The binder covered a surface of an HTH LytTR-type domain-containing protein where several strands, their neighboring loops and the start of a helix came together. Charged and polar side chains lay there alongside aromatic rings.

Target sequence: MVEAYDPQEAQQAALPFKIPVRLEGKVALINPADILFADAEEGRAFLQTYEGRLPTQFTLAELEERLARSGFFRAHRSYLVNLQHVKEVIPYTRNSFSLRLDDAENTEIPLSKSAAGELRALLGY

Starting antibody Fv, heavy and light variable domains: VH: EVQLVQSGAEVKKPGASVKVSCKASGYTFTDHDMHWVRQAPGQGLEWIGGIDPGDGEAFYRRKFQGRVTMTADTSTSTVYMELSSLRSEDTAVYYCAREDADDFAFDYWGQGTLVTVSS VL: DVQVTQSPSSLSASVGDRVTITCRSSESPSPRSRINTVSWYLHKPGKAPQLLIYEVSRRASGVPDRFSGSGSGTDFTLTISSLQPEDFATYYCQQFIGDQLTFGQGTKVEIK

Modelled complex:
């Protein structure tokens, strides 16, 4: 017997979810809009927010899936970037590019050669 | 599996040119830059330059500008490095090395080609 | 031009020793850049170099846990926590800063 599709669950699954992060004995619920990028270090993903860098229990692939509807883009195998905070795509080397963010430090995130083609197609430039 | 197979050893006289080939297999040839690195006897590794096989654009270390030419043949998945006006200090083992698509590291290397320049 | 200097130029060690090799660049990447371009290679005579560490601290596929990388700015370190017989080789760091790709001069690790 096949379970019927539940429109309430589908509607709830379409809502953006905050990212749970364990901090100081509590679970912080991080708004995707506050995330500049996520990066991977030693098999763990970290969230870079305006207030600091937060460790998570997720892999970068898991964060990519959770943030898929929030305007995040896998710029590099080690970086998942929030496109709403990207202000420029700039040349980095002779045949590579980087992404400049709109934070106070104008952080630059590497854009892999393969991801550059995908981003160009996505954004139409 | 990724493989880079280079042409065989060469013996040249000063003033001559040498052309070394590097045939790639096991991956999409145009997705990765190819670089050339050499090691002279008793010396460390020295980067010579590289080429983007997708558009054929080559880039060289300044020391070698004007003496080196790198080309790519996408139909055979082969990169070539030609070094002209050879001198005895060009005696070295020459390696091709693939740049990873996501990093600036050389993840696969050819077996090396000994080029001997002797009078 | 960017210069990359390794220390020491050579060392003698026994199996089981902890070995530390440093790599120093004459220039630093921009402080705002998250681009990490430091790599470490192992090289034995008659064989091609082998990538060990990329992006400062990430182990390449198949590289044992005893190899680790660290560092920032101009100073980087390769550590071998417990030297094995197959680890006697010459080690090179590599940096890419701006449009320059430079190897360190190498560190030969020899059996004591």
């Amino acid at each position: 017997m096949v379970e019927a599709y539940d429109p309430q669950e589908a509607q709830q699954a379409a809502l953006p979810f905050k990212i749970p992060v364990r901090l100081e004995g509590k679970v912080a619920l991080i708004n995707p809009a506050d995330i500049l990028f996520a990066d991977a270090e030693e098999g763990r993903a970290f969230l870079q927010t305006y207030e600091g860098r937060l460790p998570t229990q997720f892999t970068l692939a898991e964060l990519e899936e959770r943030l898929a509807r929030s305007g995040f883009f896998r710029a590099h195998r080690s970086y998942l970037v929030n496109l709403q905070h990207v202000k420029e795509v700039i040349p980095y080397t002779r045949n590579s590019f980087s992404l400049r963010l709109d934070d106070a430090e104008n952080t630059e995130i590497p854009l892999s050669k393969s991801a550059a083609g995908e981003l160009r197609a996505l954004l139409g430039y | 599996e990724v493989q880079l197979v280079q042409s065989g050893a060469e013996v040249k006289k000063p003033g001559a040119s040498v052309k070394v080939s590097c045939k790639a297999s096991g991956y999409t040839f145009t997705d990765h830059d190819m670089h050339w690195v050499r090691q002279a006897p008793g010396q460390g590794l020295e980067w010579i330059g590289g080429i983007d096989p997708g558009d054929g654009e080559a880039f060289y270390r300044r020391k070698f500008q004007g003496r080196v030419t790198m080309t790519a043949d996408t139909s055979t998945s082969t990169v070539y490095m030609e070094l002209s006006s050879l001198r005895s200090e060009d005696t070295a083992v020459y390696y091709c090395a693939r740049e990873d698509a996501d990093d600036f590291a050389f993840d696969y290397w050819g077996q090396g080609t000994l080029v001997t320049v002797s009078s | 031009d960017v210069q990359v200097t390794q220390s020491p130029s050579s060392l003698s060690a026994s199996v089981g020793d902890r070995v530390t090799i440093t790599c120093r660049s004459s220039e630093s990447p921009s402080p705002r850049s998250r681009i990490n371009t430091v790599s470490w290679y192992l090289h034995k005579p008659g064989k091609a170099p082998q990538l060990l560490i990329y992006e400062v601290s990430r182990r390449a596929s198949g590289v044992p846990d005893r190899f680790s990388g660290s560092g920032s700015g101009t100073d980087f370190t390769l550590t071998i926590s417990s030297l094995q017989p197959e680890d006697f080789a010459t080690y090179y760091c590599q940096q890419f800063i701006g449009d320059q790709l430079t190897f360190g001069q190498g560190t030969k690790v020899e059996i004591k």

Numbering is sequential along each chain, and residues not marked heavy or light belong to the target. All structures and outcomes here were computed, so they are plausible predictions that no measurement has confirmed.

The first candidate, heavy D31→Y/light R58→H, ranked about the same as the start. It replaced charged residues in CDR-H1 and CDR-L2 with aromatic ones. Neither design could be placed reliably on the target, leaving no contacts to compare, and the starting sequence was kept.

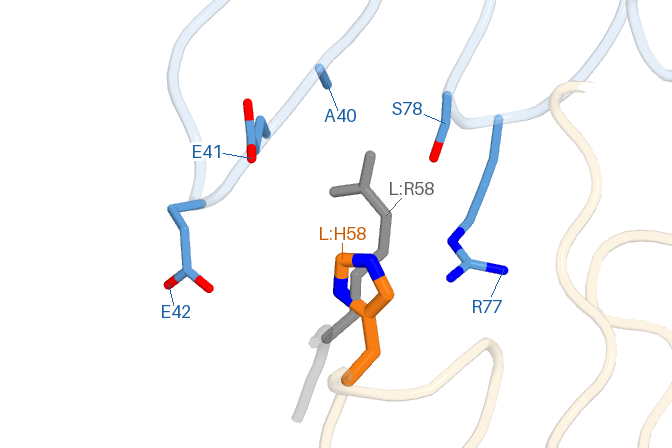
Light R58→H near target A40, E41 and S78, with the old side chain gray, the new one orange and target residues blue. Dashes in these pictures mark polar contacts in a single prediction; some don't hold up in repeat predictions, and the text doesn't count them.

Heavy A101→D/light T37→P increased predicted affinity. A defined pose emerged, in which heavy D101 of CDR-H3 hydrogen-bonded to S112, S114 and the backbone of K113 and S114. Aspartate suits the start of a helix, where exposed backbone amides need acceptors. Light P37 in CDR-L1 only grazed Y92. The contacts suggested a larger role for the aspartate, but neither mutation was tested alone, and both were carried forward.

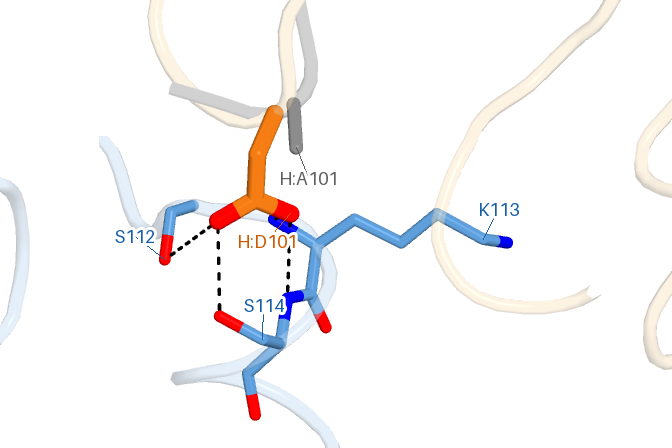
Heavy A101→D beside target S112, K113 and S114.

The calculation disfavored light S33→G. The CDR-L1 serine had rested against Y92, whereas glycine merely brushed E108. Light R32 gained contacts with P91 and E108, but heavy D102 lost its hydrogen bond to the R77 backbone and light R34 left T107. Glycine's flexibility may have let the loop settle less usefully.

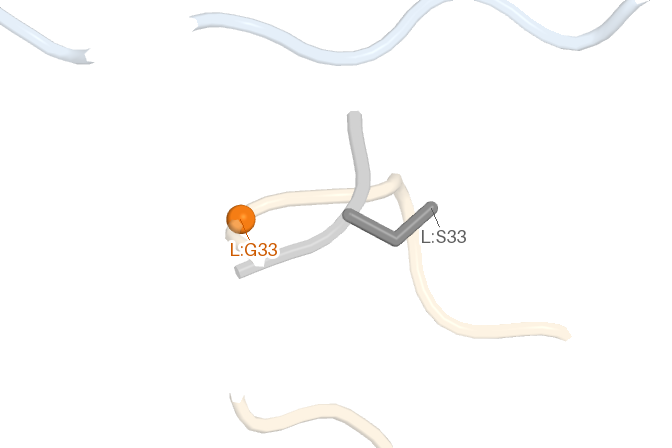
Light S33→G, with the old binder laid onto the new pose.

With heavy D100→P, the design became less likely to bind, by the model. The CDR-H3 aspartate had formed a salt bridge with R77, and the mutant had no dependable pose. Proline both removes the charge and restricts the backbone, and either could have been responsible.

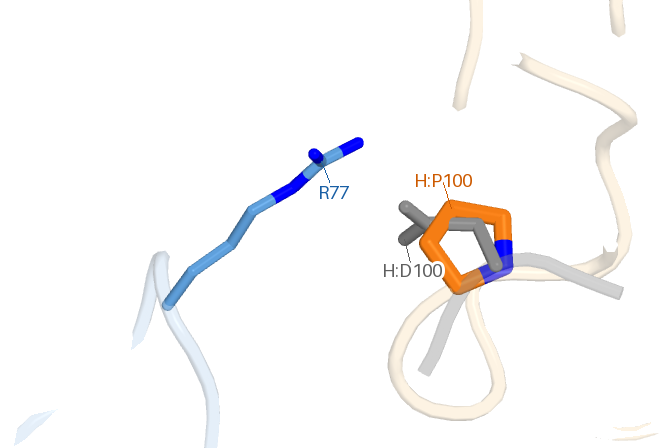
Heavy D100→P beside target R77.

Light S33→G/light G98→A left predicted affinity essentially unchanged and was not kept. Light residue 33 again gave up Y92, this time for faint contact with T107 and E108, and the CDR-L3 alanine lost the glycine's slight touch on T93. Heavy D101 and heavy D102 traded hydrogen bonds around H76 and K113. Since light S33→G alone had ranked worse, the alanine may have compensated, though its contacts did not show how.

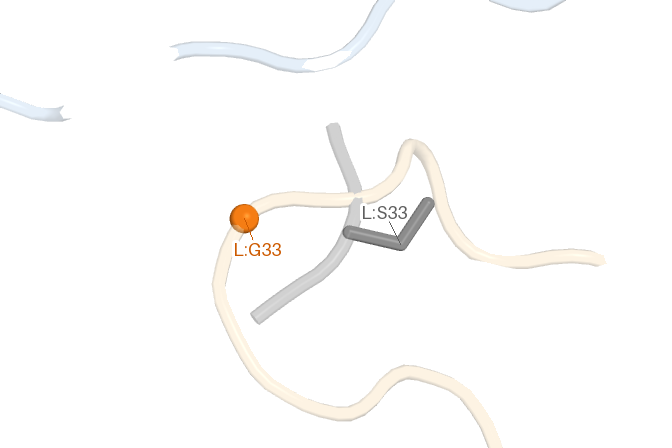
Light S33→G in the double mutant, with the old binder superimposed on the new pose.

The modelled interface deteriorated with heavy F59→M. In CDR-H2, the phenylalanine had lain against R94, which methionine scarcely reached. The hydrogen bond from heavy D33 to N95 and the packing of heavy F104 on S96 also disappeared, despite gains such as a salt bridge from light R58 to D39. A flat ring probably supported the arginine better than a flexible chain did.

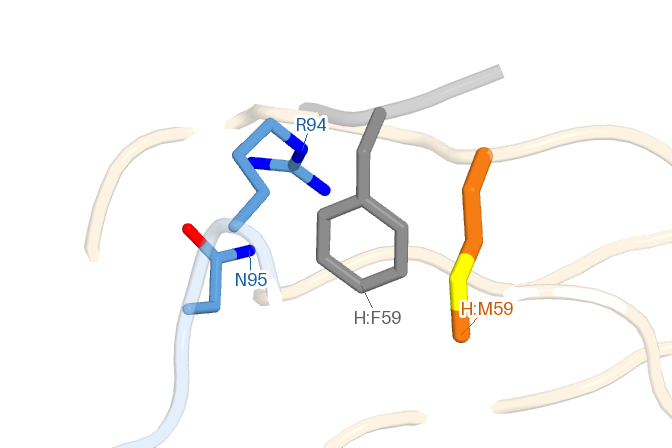
Heavy F59→M near target R94 and N95.

Heavy F104→G ranked worse than the best design so far. This CDR-H3 ring had packed against Y92 and S96, and glycine made no lasting contact. Heavy D102 also lost interactions with H76 and R77, although heavy E57 gained a salt bridge to R94. Removing the ring probably both emptied part of the interface and loosened the loop.

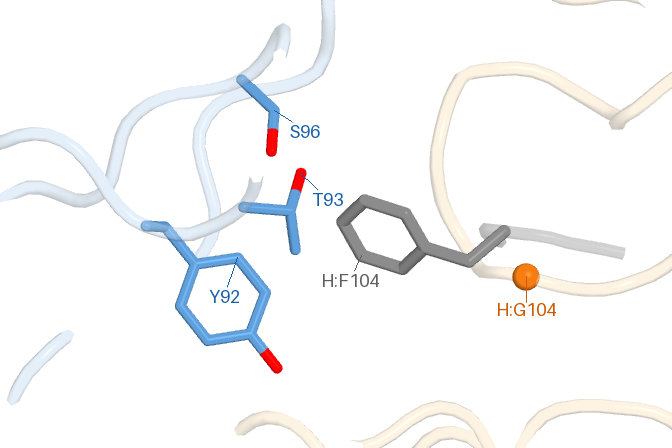
Heavy F104→G near target Y92, T93 and S96.

Light R32→L was favored by the calculation and carried forward. The CDR-L1 arginine had sat close to another positive charge, target R100, while leucine packed against Y92. Heavy D33 and heavy E99 formed salt bridges with R94, as contacts with N95, S96 and T107 were lost or weakened. Relief of repulsion, new nonpolar packing or both could explain the gain.

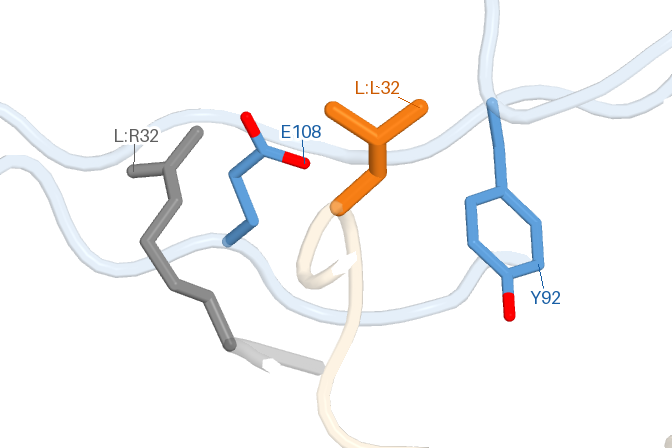
Light R32→L near target Y92 and E108, with the old binder laid onto the new pose.

Predicted affinity decreased with heavy D102→E. In CDR-H3, glutamate preserved the aspartate's interactions with H76 and R77, including the salt bridge, and also reached S112. Neighboring heavy D101 stopped packing on S114. These contacts explained little, though the longer side chain may have crowded a closely fitted loop.

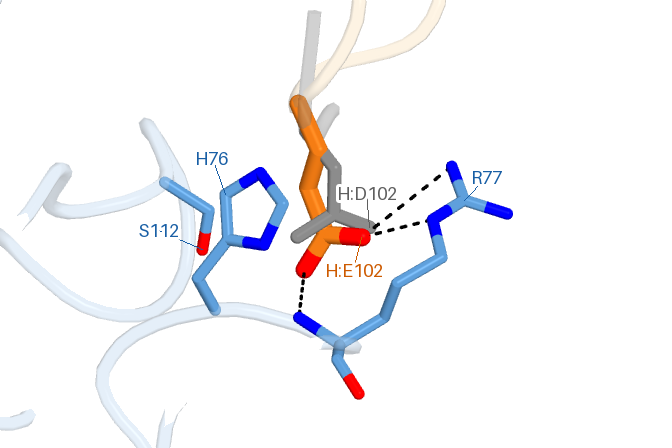
Heavy D102→E among target H76, R77 and S112.

The candidate heavy F104→G/light R58→H ranked far worse. Heavy F104 had by now only skimmed R94 and S96, as light R58 had A40 and S78, yet without them no reliable pose remained. Sparse contacts therefore did not make the pair expendable. The earlier result implicated the glycine, but the histidine's share could not be separated.

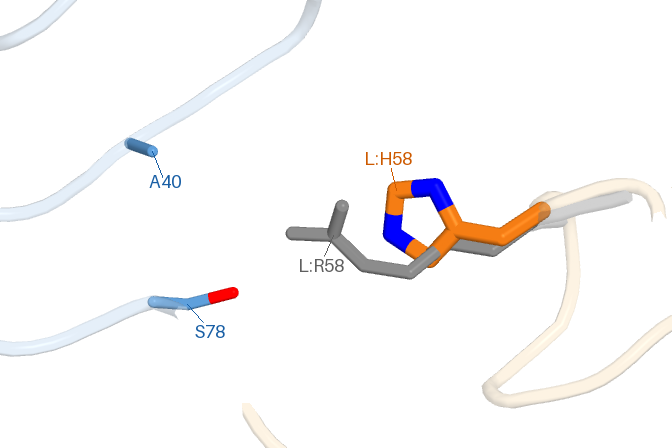
Light R58→H near target A40 and S78, with the variant laid onto the earlier design's pose.

Heavy F104→H improved the modelled interface and was retained. Where phenylalanine had made only glancing contact, histidine hydrogen-bonded to S96 and packed against S96 and K113. The pose shifted: light S30 replaced light L32 against Y92, light R34 left Y79 and bonded to the E105 backbone, and heavy E99 lost its salt bridge to R94. Unlike glycine, histidine kept a ring here, and its polarity may have suited these neighbors better than phenylalanine did.

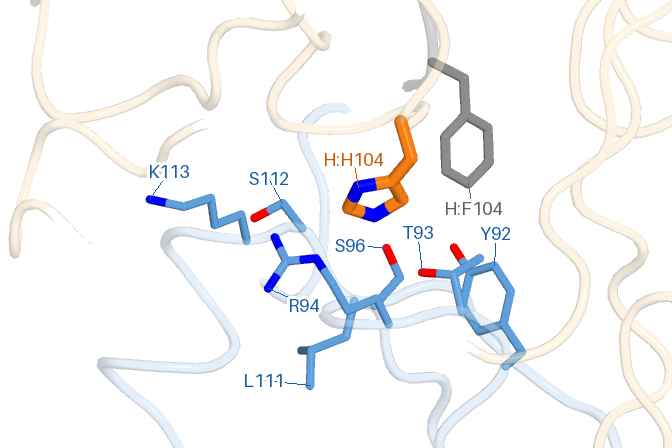
Heavy F104→H among target Y92, R94, S96 and K113.

By the model, light L32→K/light F96→L was more likely to bind, and it became the best design so far. Light L32 had packed on P91 and bonded through its backbone to R100. The lysine instead lay against E108 and formed a backbone-to-backbone hydrogen bond with it. A positive charge was plausibly more welcome there than near R100, although no salt bridge appeared. In CDR-L3, light L96 covered T93 as phenylalanine had. The pose shifted again, bringing light R34 to F37 and Y79 and moving heavy H104 from S96 to Y92. Neither mutation could be credited separately.

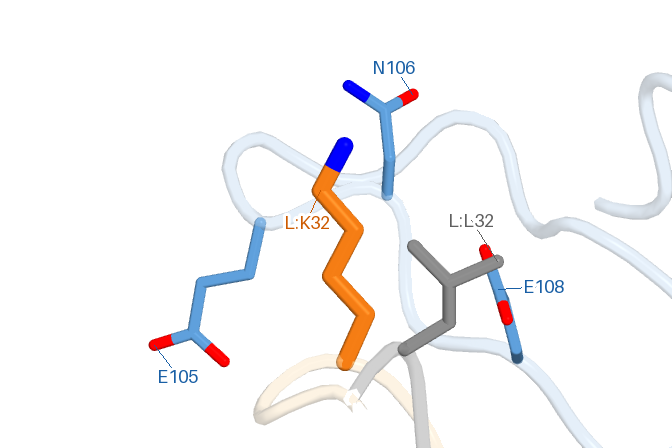
Light L32→K near target E105, N106 and E108, with the old binder superimposed on the new pose.

Heavy H32→N/light N36→K decreased predicted affinity. Asparagine in CDR-H1 grazed K113 just as histidine had, and the CDR-L1 lysine brushed Y92, where its predecessor had made no steady contact. Heavy H104 left Y92 and regained its hydrogen bond to S96. Heavy D103 lost its hydrogen bond to H76, and heavy E57 its salt bridge to R94, so the cost seemed to arise away from the mutated residues.

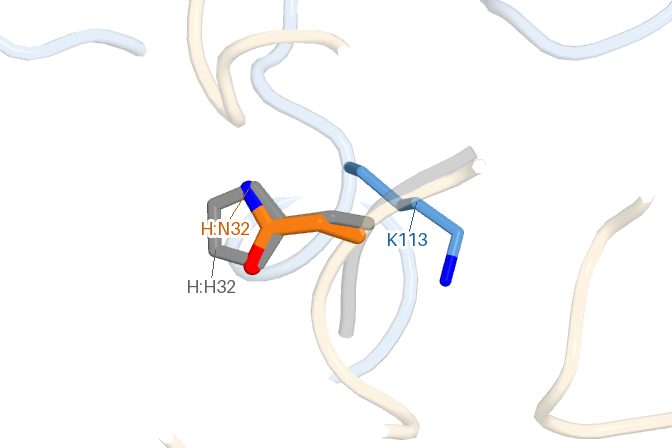
Heavy H32→N in the double mutant, beside target K113.

Light P29→L was disfavored by the calculation. Neither residue at this CDR-L1 position held a contact with the target, yet light K32 lost its backbone bond to E108, heavy H104 its packing on Y92, and heavy D103 its bond to H76. Proline's rigidity may have shaped the loop for its neighbors.

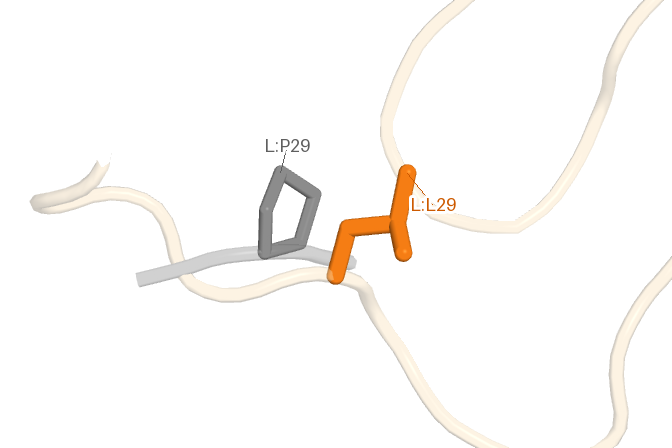
Light P29→L in CDR-L1.

Heavy H32→N alone ranked level with the best design so far and was not adopted. The marginal contact with K113 persisted, while the salt bridge from heavy E57 to R94 vanished at no evident cost. This suggested that light N36→K, alone or in combination, had caused the earlier double mutant's decline.

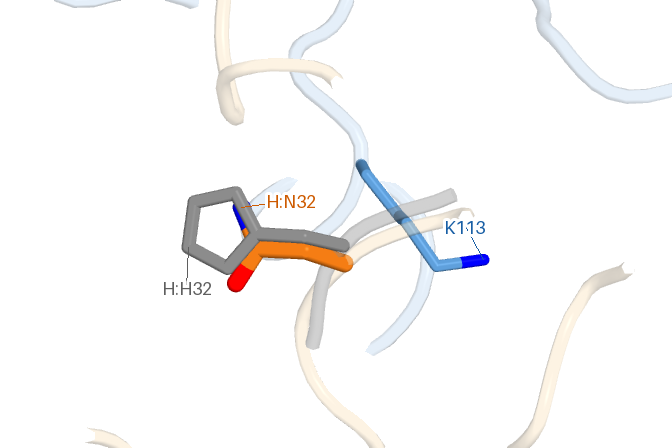
Heavy H32→N beside target K113.

With light I97→V, the modelled interface deteriorated. Neither side chain in CDR-L3 touched the target consistently, but heavy H104 came away from Y92 and light K32 from E108. The contacts offered no direct explanation, though isoleucine's extra carbon may have helped support the adjacent loops.

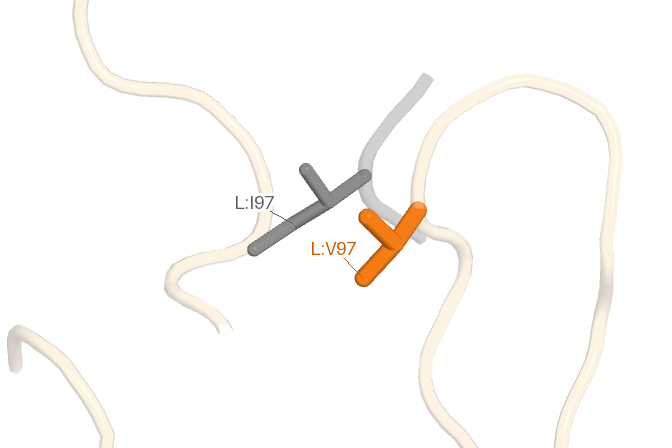
Light I97→V in CDR-L3.

The best design overall carried heavy A101→D/heavy F104→H/light L32→K/light T37→P/light F96→L, with light residue 32 having begun as arginine. It ranked far better than the start and had a confidently predicted interface.

Final sequence: VH: EVQLVQSGAEVKKPGASVKVSCKASGYTFTDHDMHWVRQAPGQGLEWIGGIDPGDGEAFYRRKFQGRVTMTADTSTSTVYMELSSLRSEDTAVYYCAREDDDDHAFDYWGQGTLVTVSS VL: DVQVTQSPSSLSASVGDRVTITCRSSESPSPKSRINPVSWYLHKPGKAPQLLIYEVSRRASGVPDRFSGSGSGTDFTLTISSLQPEDFATYYCQQLIGDQLTFGQGTKVEIK

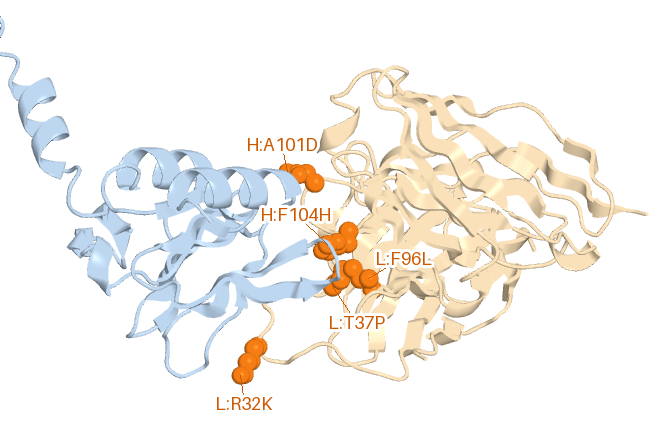
The final complex, with the target pale blue, the binder pale orange and side chains that differ from the start as orange spheres.

Against this target, the predictions favored an acidic CDR-H3. Heavy D100, heavy D102 and heavy D103 formed salt bridges with R77, while heavy D101 hydrogen-bonded to S112, K113 and S114 at the helix start. Heavy D33 and heavy D52 paired with the charge of K113. Rings were preferred at heavy 59, near R94 and N95, and at heavy 104, where histidine ranked above phenylalanine and finally rested on Y92.

On the light chain, the favored design set light K32 and light R34 against the E108 backbone, with the long arginine also lying across F37 and Y79. Nonpolar light I35 and light P37 covered Y92, and light L96 covered T93, while light R58 and light D99 added hydrogen bonds at S78 and R94, respectively. The calculation disfavored proline at heavy 100, a longer acid at heavy 102, glycine at heavy 104 or on its own at light 33, and an arginine close to target R100. It also favored keeping light P29 and light I97, which made no steady contact but probably supported the residues that did.